User: The target is a bacterial oxidative damage protection protein: MPEADPNRLVHCKKLDRELPGLAKPPFPTDLGKFVYENVSKEAWDLWLQESVRYINTYRVDLSSREGTEFMMKQLRIWLGLEEGEQAATAWTPPEE

The starting binder is an antibody Fv: VH: EVTLKESGPALVKPTQTLTLTCTFSGFSLSTSFRGVGWIRQPPGKALEWLANIDYKDEKYYNPSLKNRLTISKDTSKNQVVLTMTNMDPVDTATYYCARELLGFADVWGQGTMVTVSS VL: DIQMTQSPSSLSASVGDRVTITCLASEDIKFMLAWYQQKPGKAPKLLIYAASLLKSGVPSRFSGSGSGTDYTLTISSLQPEDFATYYCQQVRSTPYTFGGGTKVEIK

This is the structural model for those sequences.
Amino acid sequence: MPEADPNRLVHCKKLDRELPGLAKPPFPTDLGKFVYENVSKEAWDLWLQESVRYINTYRVDLSSREGTEFMMKQLRIWLGLEEGEQAATAWTPPEE
Amino acid sequence: EVTLKESGPALVKPTQTLTLTCTFSGFSLSTSFRGVGWIRQPPGKALEWLANIDYKDEKYYNPSLKNRLTISKDTSKNQVVLTMTNMDPVDTATYYCARELLGFADVWGQGTMVTVSS
Amino acid sequence: DIQMTQSPSSLSASVGDRVTITCLASEDIKFMLAWYQQKPGKAPKLLIYAASLLKSGVPSRFSGSGSGTDYTLTISSLQPEDFATYYCQQVRSTPYTFGGGTKVEIK
């Protein structure tokens, strides 16, 4: 779990504010480097909370490539980097 | 499927005001992180970003055009309008609108050629 | 304003060649970089966003790399359909400036 670096501010693309960034990239991938440069610790914590809903709903196997690719796609959509519908959860509100 | 199409005059006289409309479908400009930008390209030259408007109705303009530009949106009609005052022959270009996702222009219109001459 | 210096301005290469195009930003753009392909008479097409992420439907011979101020588009094995002009664009801060373009001609 990446910790904050209080001495390194990023312009957080999700929250549109200057906020403390992560101490290191959350993944060694190019998307992880993007998050390190452009996503705050605060926003990352919101994503981690959101990601639990996807893991539970779709029974995501985080050890598999398919599970990792699914979660990375949801992250890109959540960040606004990619168009798409966020995957539906197993539970849907009674109405809209 | 996301599409955008530019419409407006093909010929404008110097000093006149150009009004271009971008009509789009397949997305709403009220959805987070979406924007529509305008880009132009003089014949044989590089692309030049002009302005954009985003889902929060925030507007940004290329300062090199010195307040000649005004951008607005009508979300109910899926339209974005660009107005450019005091046209000059150097403004002759193909004008594109494009959907922006965090600034990345992922879908472009076909472009409309605008010629400025007396 | 962030200036984008793209090089080379043109190049000639043979089918199968590895082609490298570079963009230099005047300040750190934090991976907020796009690469576009434009064929004559057509609108630009997004190839790469966020410096290295491939747009859906773009052939895997295209790749992006770089960080900070230095970014690179690579075509690993040039195909006849890759004959086009390529542009980089920073989207770190408005105005979202483009590089000057690189015209790729096939020998």

Where do they meet?

Advisor: The site includes the target's Lys13, Lys14 and Asp16, a helical surface from Asp30 to Asn38, and a stretch from Arg76 to Glu83 that passes from helix into loop. The heavy chain mainly faces Lys14, Asp16 and that loop, while the light chain mainly covers the helical surface. Numbering is sequential along each chain, without an antibody scheme. The structures are computer models, and all binding effects are predicted by scoring them rather than measured.

User: What does light K30E, in CDR-L1, do?

Advisor: Predicted binding is far weaker than for the start, which remains the current lead. Light Lys30 packs against target Glu37, forms a salt bridge with it, and makes a backbone hydrogen bond to target Asn38. The variant has no reliable pose, but glutamate would plausibly turn the attraction to Glu37 into repulsion.

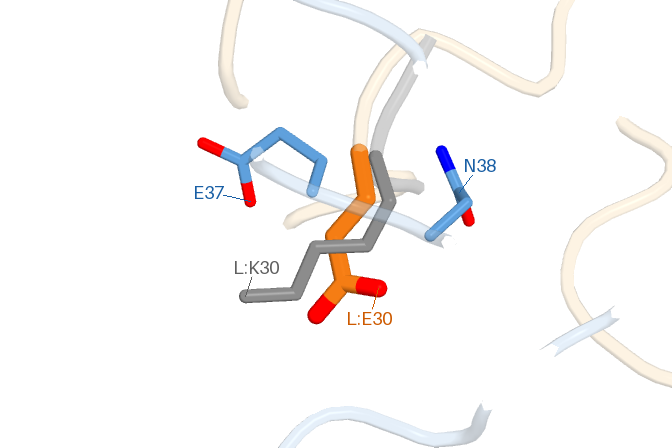
Light K30E is shown with the old side chain gray, the new one orange, and target Glu37 and Asn38 blue. Dashes in these pictures mark polar contacts in a single prediction; the text goes by what most predictions agree on, which may be fewer bonds.

User: What about light Y49M, in the framework?

Advisor: It is inferior by the score and is dropped. Light Tyr49 rests against target Leu81. Methionine's placement is uncertain, though a flexible chain may support that leucine less well than a flat ring.

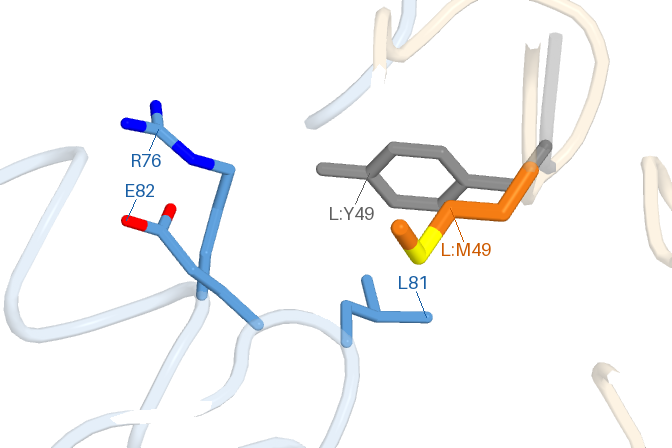
Light Y49M is shown with target Arg76, Leu81 and Glu82.

User: And heavy L101I, in CDR-H3?

Advisor: Predicted binding is much weaker, so leucine stays. Heavy Leu101 lies against target Glu82 and Glu83. Isoleucine branches closer to the backbone and may fit this spot poorly, but there is no dependable structure to confirm that.

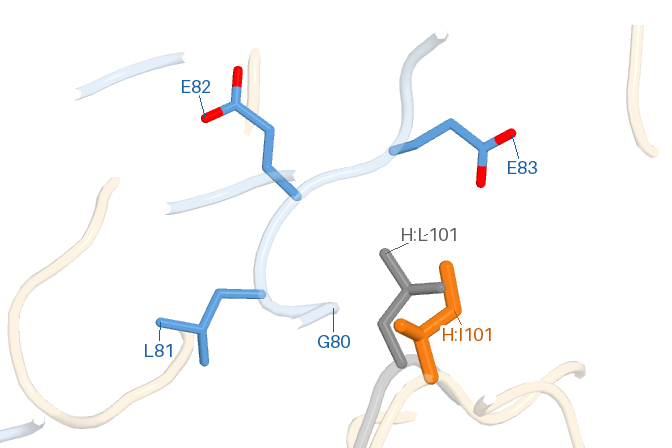
Heavy L101I appears with target Gly80, Leu81, Glu82 and Glu83.

User: How does light A50N, in CDR-L2, fare?

Advisor: By the score, it is far inferior to the current lead. The methyl group of light Ala50 sits against target Phe34. The variant cannot be placed with confidence; a larger, polar amide probably suits that aromatic surface badly.

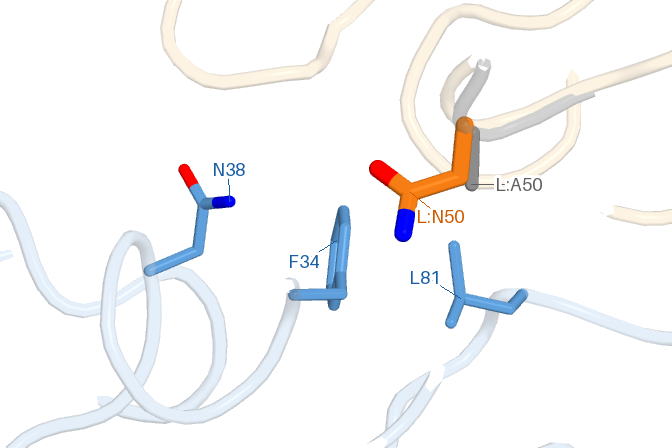
Light A50N is overlaid on the earlier design's pose, with target Phe34, Asn38 and Leu81.

User: What happens with heavy K56R, in CDR-H2?

Advisor: This gives far weaker predicted binding and is not kept. Heavy Lys56 forms a salt bridge with target Asp16. Arginine preserves the charge, so its bulkier tip may be the difficulty, but its contacts are too uncertain to explain the loss.

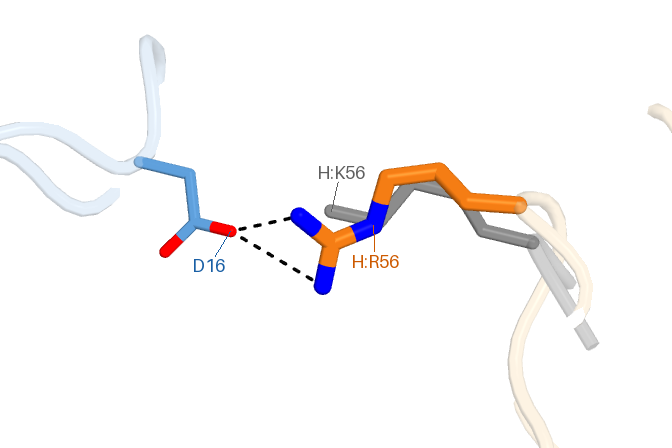
Heavy K56R is drawn with target Asp16.

User: What about heavy L102V/light M32T, in CDR-H3 and CDR-L1?

Advisor: Predicted binding is about the same, and neither mutation is carried forward. Heavy Leu102 contacts target Gly80 and Leu81, whereas valine contacts Lys13 and Gly80. Light Met32 packs against target Lys13 and Phe34, while threonine only grazes those and Asn38. Elsewhere, light Val91 gains a backbone hydrogen bond to target Lys13, and light Arg92 no longer sits near that like charge. Gains and losses may cancel.

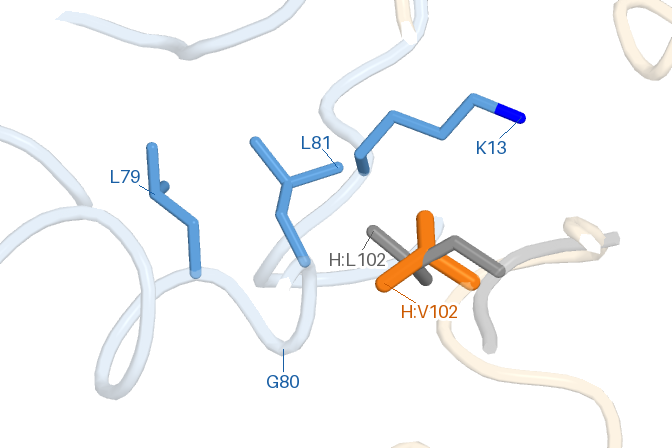
Heavy L102V is shown with target Lys13, Leu79, Gly80 and Leu81.

User: And heavy F33Y/light A50L, in CDR-H1 and CDR-L2?

Advisor: The pair is far inferior by the score and is discarded. Heavy Phe33 nestles against target Lys14, Leu79 and Gly80, and light Ala50 against target Phe34. Either the added hydroxyl or the larger leucine could crowd the interface, but the pose is unreliable and the trial cannot separate them.

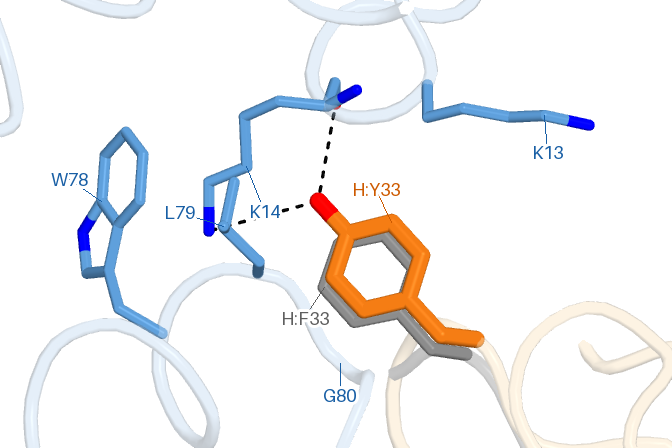
Heavy F33Y appears with target Lys13, Lys14, Trp78, Leu79 and Gly80.

User: What does heavy R34Y/R99N do, in CDR-H1 and CDR-H3?

Advisor: It makes predicted binding much weaker, so both arginines stay. Each forms a salt bridge with target Glu83. No trustworthy pose emerges for the neutral replacements. Lost charge pairing is the likely cause, though each mutation's share is unknown.

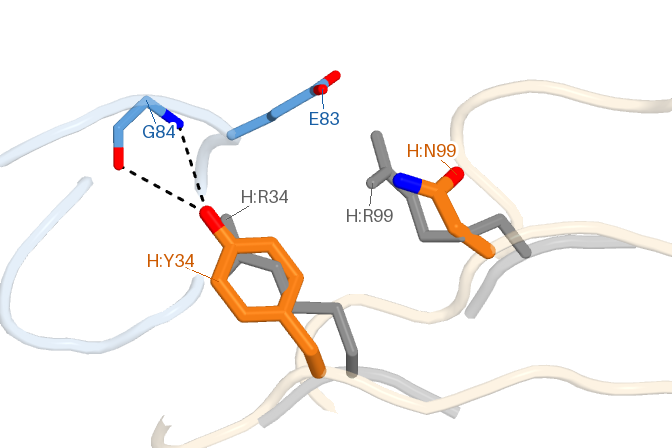
Heavy R34Y/R99N is shown with target Glu83 and Gly84.

User: How about light F31L, in CDR-L1?

Advisor: Predicted binding is far stronger, and this variant becomes the current lead. Light Phe31 lies against target Lys33, Phe34 and Glu37; leucine keeps Lys33 and Glu37. A smaller hydrophobic group may settle more easily against their carbon chains, although the contacts alone do not explain so large a gain.

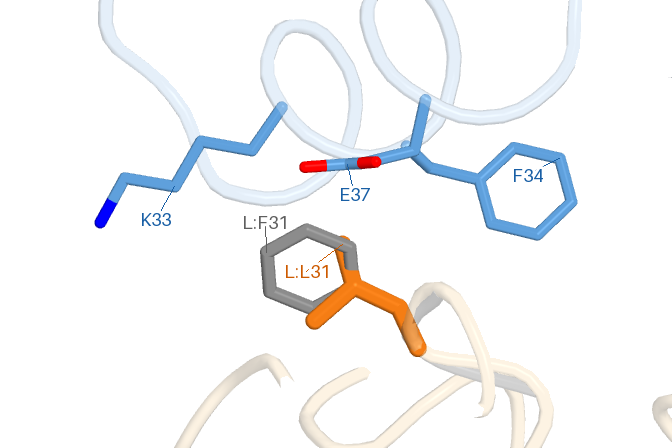
Light F31L is drawn with target Lys33, Phe34 and Glu37.

User: What does adding light R92K, in CDR-L3, do?

Advisor: The result is roughly level with the current lead by the score, so arginine stays. Light Arg92 sits near the like charge of target Lys13, which the new lysine hardly touches. Swapping one positive residue for another probably changes little here.

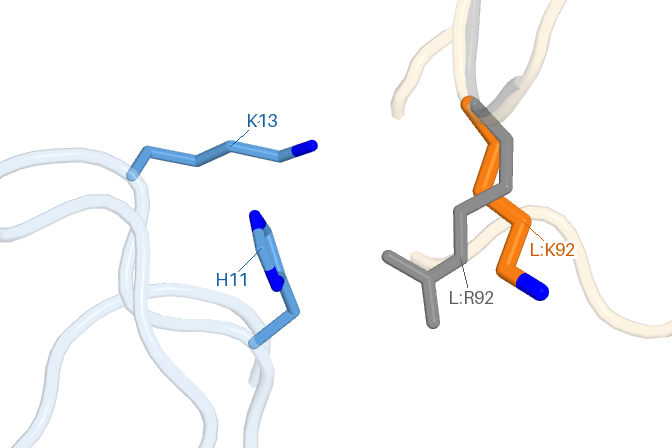
Light R92K appears with target His11 and Lys13.

User: And heavy L102T, in CDR-H3?

Advisor: It is superior by the score and joins light F31L in the current lead. Heavy Leu102 packs against target Gly80 and Leu81. Threonine keeps the Leu81 contact and hydrogen-bonds to the backbone of Gly80. Similarly shaped valine brings no gain, which suggests the hydroxyl matters, though that trial includes a second mutation.

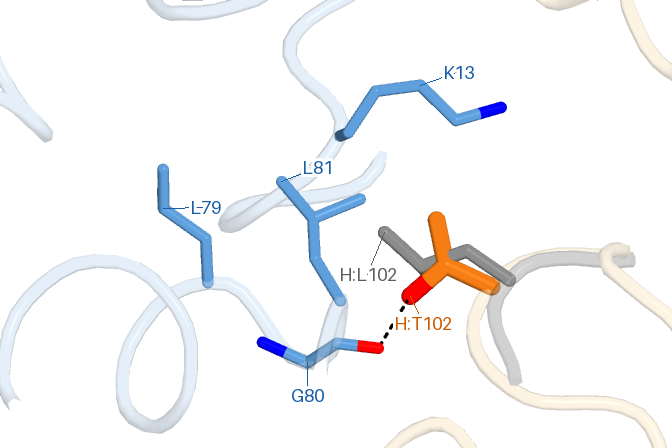
Heavy L102T is shown with target Lys13, Leu79, Gly80 and Leu81.

User: What about light M32Q, in CDR-L1?

Advisor: Predicted binding is essentially unchanged, and methionine stays. In the current lead, light Met32 contacts target Lys13, Phe34 and Asn38. Glutamine packs against and hydrogen-bonds to Lys13 and Asn38 but loses Phe34. The new bonds may only repay the lost packing and the cost of shedding water.

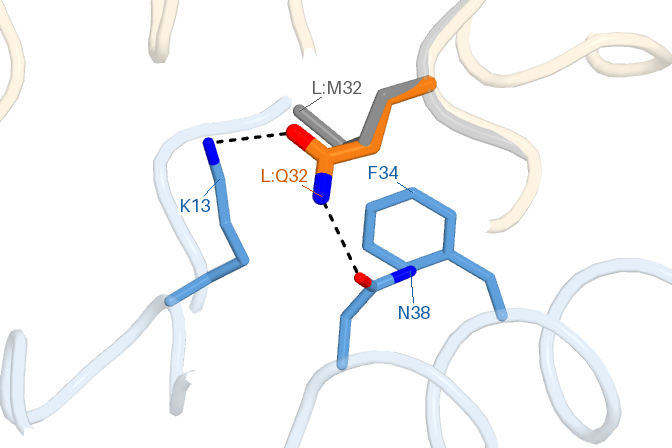
Light M32Q is drawn with target Lys13, Phe34 and Asn38.

User: How does heavy S32R/light S52G fare, in CDR-H1 and CDR-L2?

Advisor: Predicted binding is stronger, and both mutations enter the current lead. Heavy Ser32 has no consistent target contact, whereas arginine lies along target Lys14 and hydrogen-bonds to its backbone, despite their like charges. Light Ser52 rests on target Asp30, which glycine only brushes.

Meanwhile, light Leu53 picks up target Asp30, heavy Leu101 gains target Gly80 and Leu81, and light Leu31 loses a contact with target Phe34 that comes and goes between models. The benefit could come from either mutation or both.

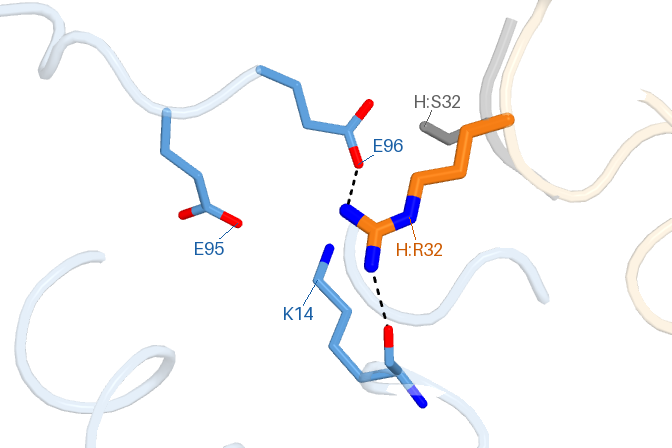
Heavy S32R appears with target Lys14, Glu95 and Glu96.

User: What happens with light M32E, in CDR-L1?

Advisor: By the score it is about equal, so the current lead stands. Light Met32 now contacts target Phe34 and Asn38. Glutamate keeps Asn38 and trades Phe34 for packing and a salt bridge with target Lys13. Light Arg92 also gains a hydrogen bond to target Asn38, and light Leu31 regains target Phe34. The cost of partly burying a charge may offset these additions.

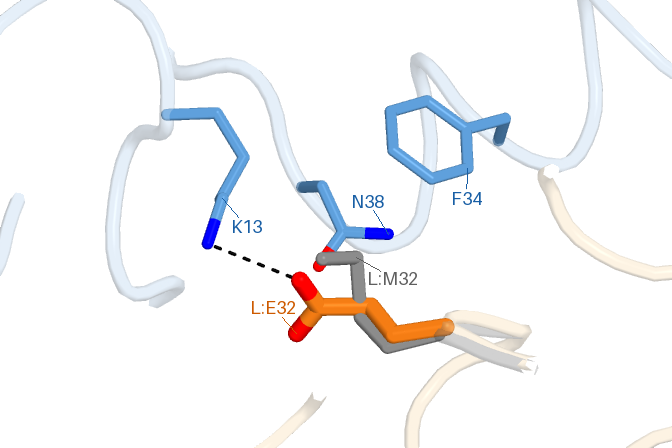
Light M32E is shown with target Lys13, Phe34 and Asn38.

User: And heavy L101G, in CDR-H3?

Advisor: Predicted binding is far weaker, and leucine is retained. Heavy Leu101 now spans the target loop from Gly80 to Glu83, while glycine scarcely reaches Gly80. Heavy Arg32 also loses its packing against target Lys14. Removing the side chain probably leaves a gap and loosens CDR-H3, which new packing between heavy Arg99 and target Glu83 does not appear to offset.

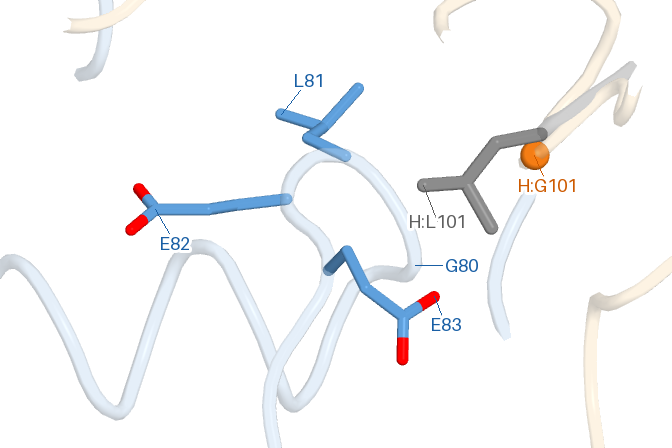
Heavy L101G is drawn with target Gly80, Leu81, Glu82 and Glu83.

User: What about light L31I/L53V, in CDR-L1 and CDR-L2?

Advisor: This variant is inferior by the score and is set aside. At light position 31, isoleucine keeps target Lys33 but exchanges Glu37 for Phe34. Light Leu53 packs against target Asp30 and Leu31, whereas the shorter valine only skims those and Arg76. Heavy Leu101 also loses target Gly80 and Leu81. Poorer packing seems likely, but neither mutation can be singled out.

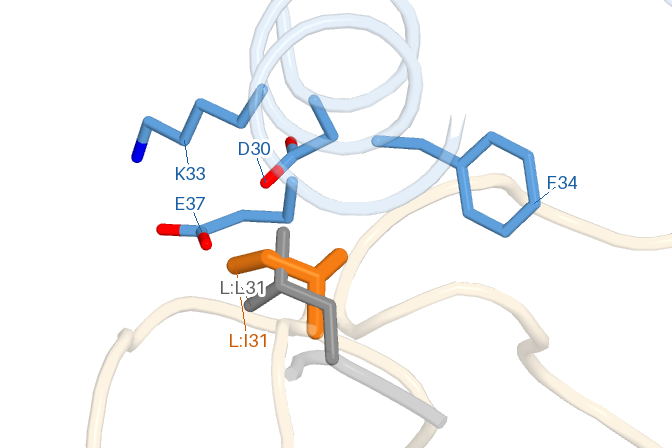
Light L31I appears with target Asp30, Lys33, Phe34 and Glu37.

User: What does light L31D/Y49W do, in CDR-L1 and the framework?

Advisor: Predicted binding is much weaker, leaving the current lead in place. Light Asp31 forms a salt bridge with target Lys33 but gives up leucine's packing against Lys33 and Glu37. Light Trp49 keeps tyrosine's contact with target Leu81 and adds Glu82, while heavy Leu101 loses Leu81. Light Gly66 gains a backbone hydrogen bond to target Lys33. An acid near target Glu37, a bulkier ring beside the loop, or both may outweigh the new contacts.

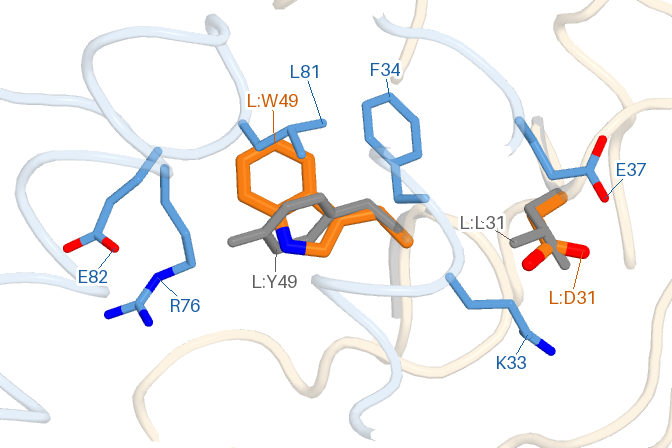
Light L31D/Y49W is shown with target Lys33, Phe34, Glu37, Arg76, Leu81 and Glu82.

User: Which design ranks highest overall?

Advisor: The one carrying heavy S32R/L102T and light F31L/S52G. Its predicted binding is far stronger than the start's, and its interface is modelled with confidence.

Its sequence is: VH: EVTLKESGPALVKPTQTLTLTCTFSGFSLSTRFRGVGWIRQPPGKALEWLANIDYKDEKYYNPSLKNRLTISKDTSKNQVVLTMTNMDPVDTATYYCARELTGFADVWGQGTMVTVSS VL: DIQMTQSPSSLSASVGDRVTITCLASEDIKLMLAWYQQKPGKAPKLLIYAAGLLKSGVPSRFSGSGSGTDYTLTISSLQPEDFATYYCQQVRSTPYTFGGGTKVEIK

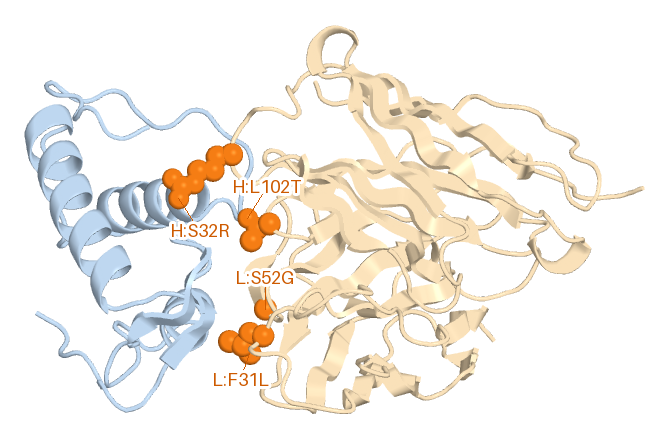
The whole final complex shows the target in pale blue, the binder in pale orange, and side chains that differ from the start as orange spheres.

User: What does this target want from a binder?

Advisor: At the target's Gly80 to Glu83 loop, the predictions favor hydrophobic packing supported by polar partners. Heavy Leu101 covers the loop, heavy Phe104 and light Tyr49 meet Leu81, heavy Thr102 hydrogen-bonds to the Gly80 backbone, and heavy Arg34 and Arg99 pair with Glu83. Nearby, heavy Lys56 pairs with target Asp16, while heavy Phe33 and Arg32 rest against target Lys14, though Arg32 is supported only together with light Gly52.

Along the target helix, they favor lysine at light 30 beside Glu37, leucine at light 31 against Lys33 and Glu37, a small alanine at light 50 against Phe34, and probably leucine at light 53 against Asp30. Light 32 tolerates glutamine or glutamate, and light 92 lysine, without clear gain.

The predictions argue against an acid at light 30, asparagine at light 50, methionine at light 49, stripping the side chain from heavy 101, and removing both arginines facing target Glu83. Even conservative swaps at heavy 56 and 101 are costly, so shape appears to matter alongside charge, and an extra hydrogen bond or salt bridge does not ensure stronger predicted binding.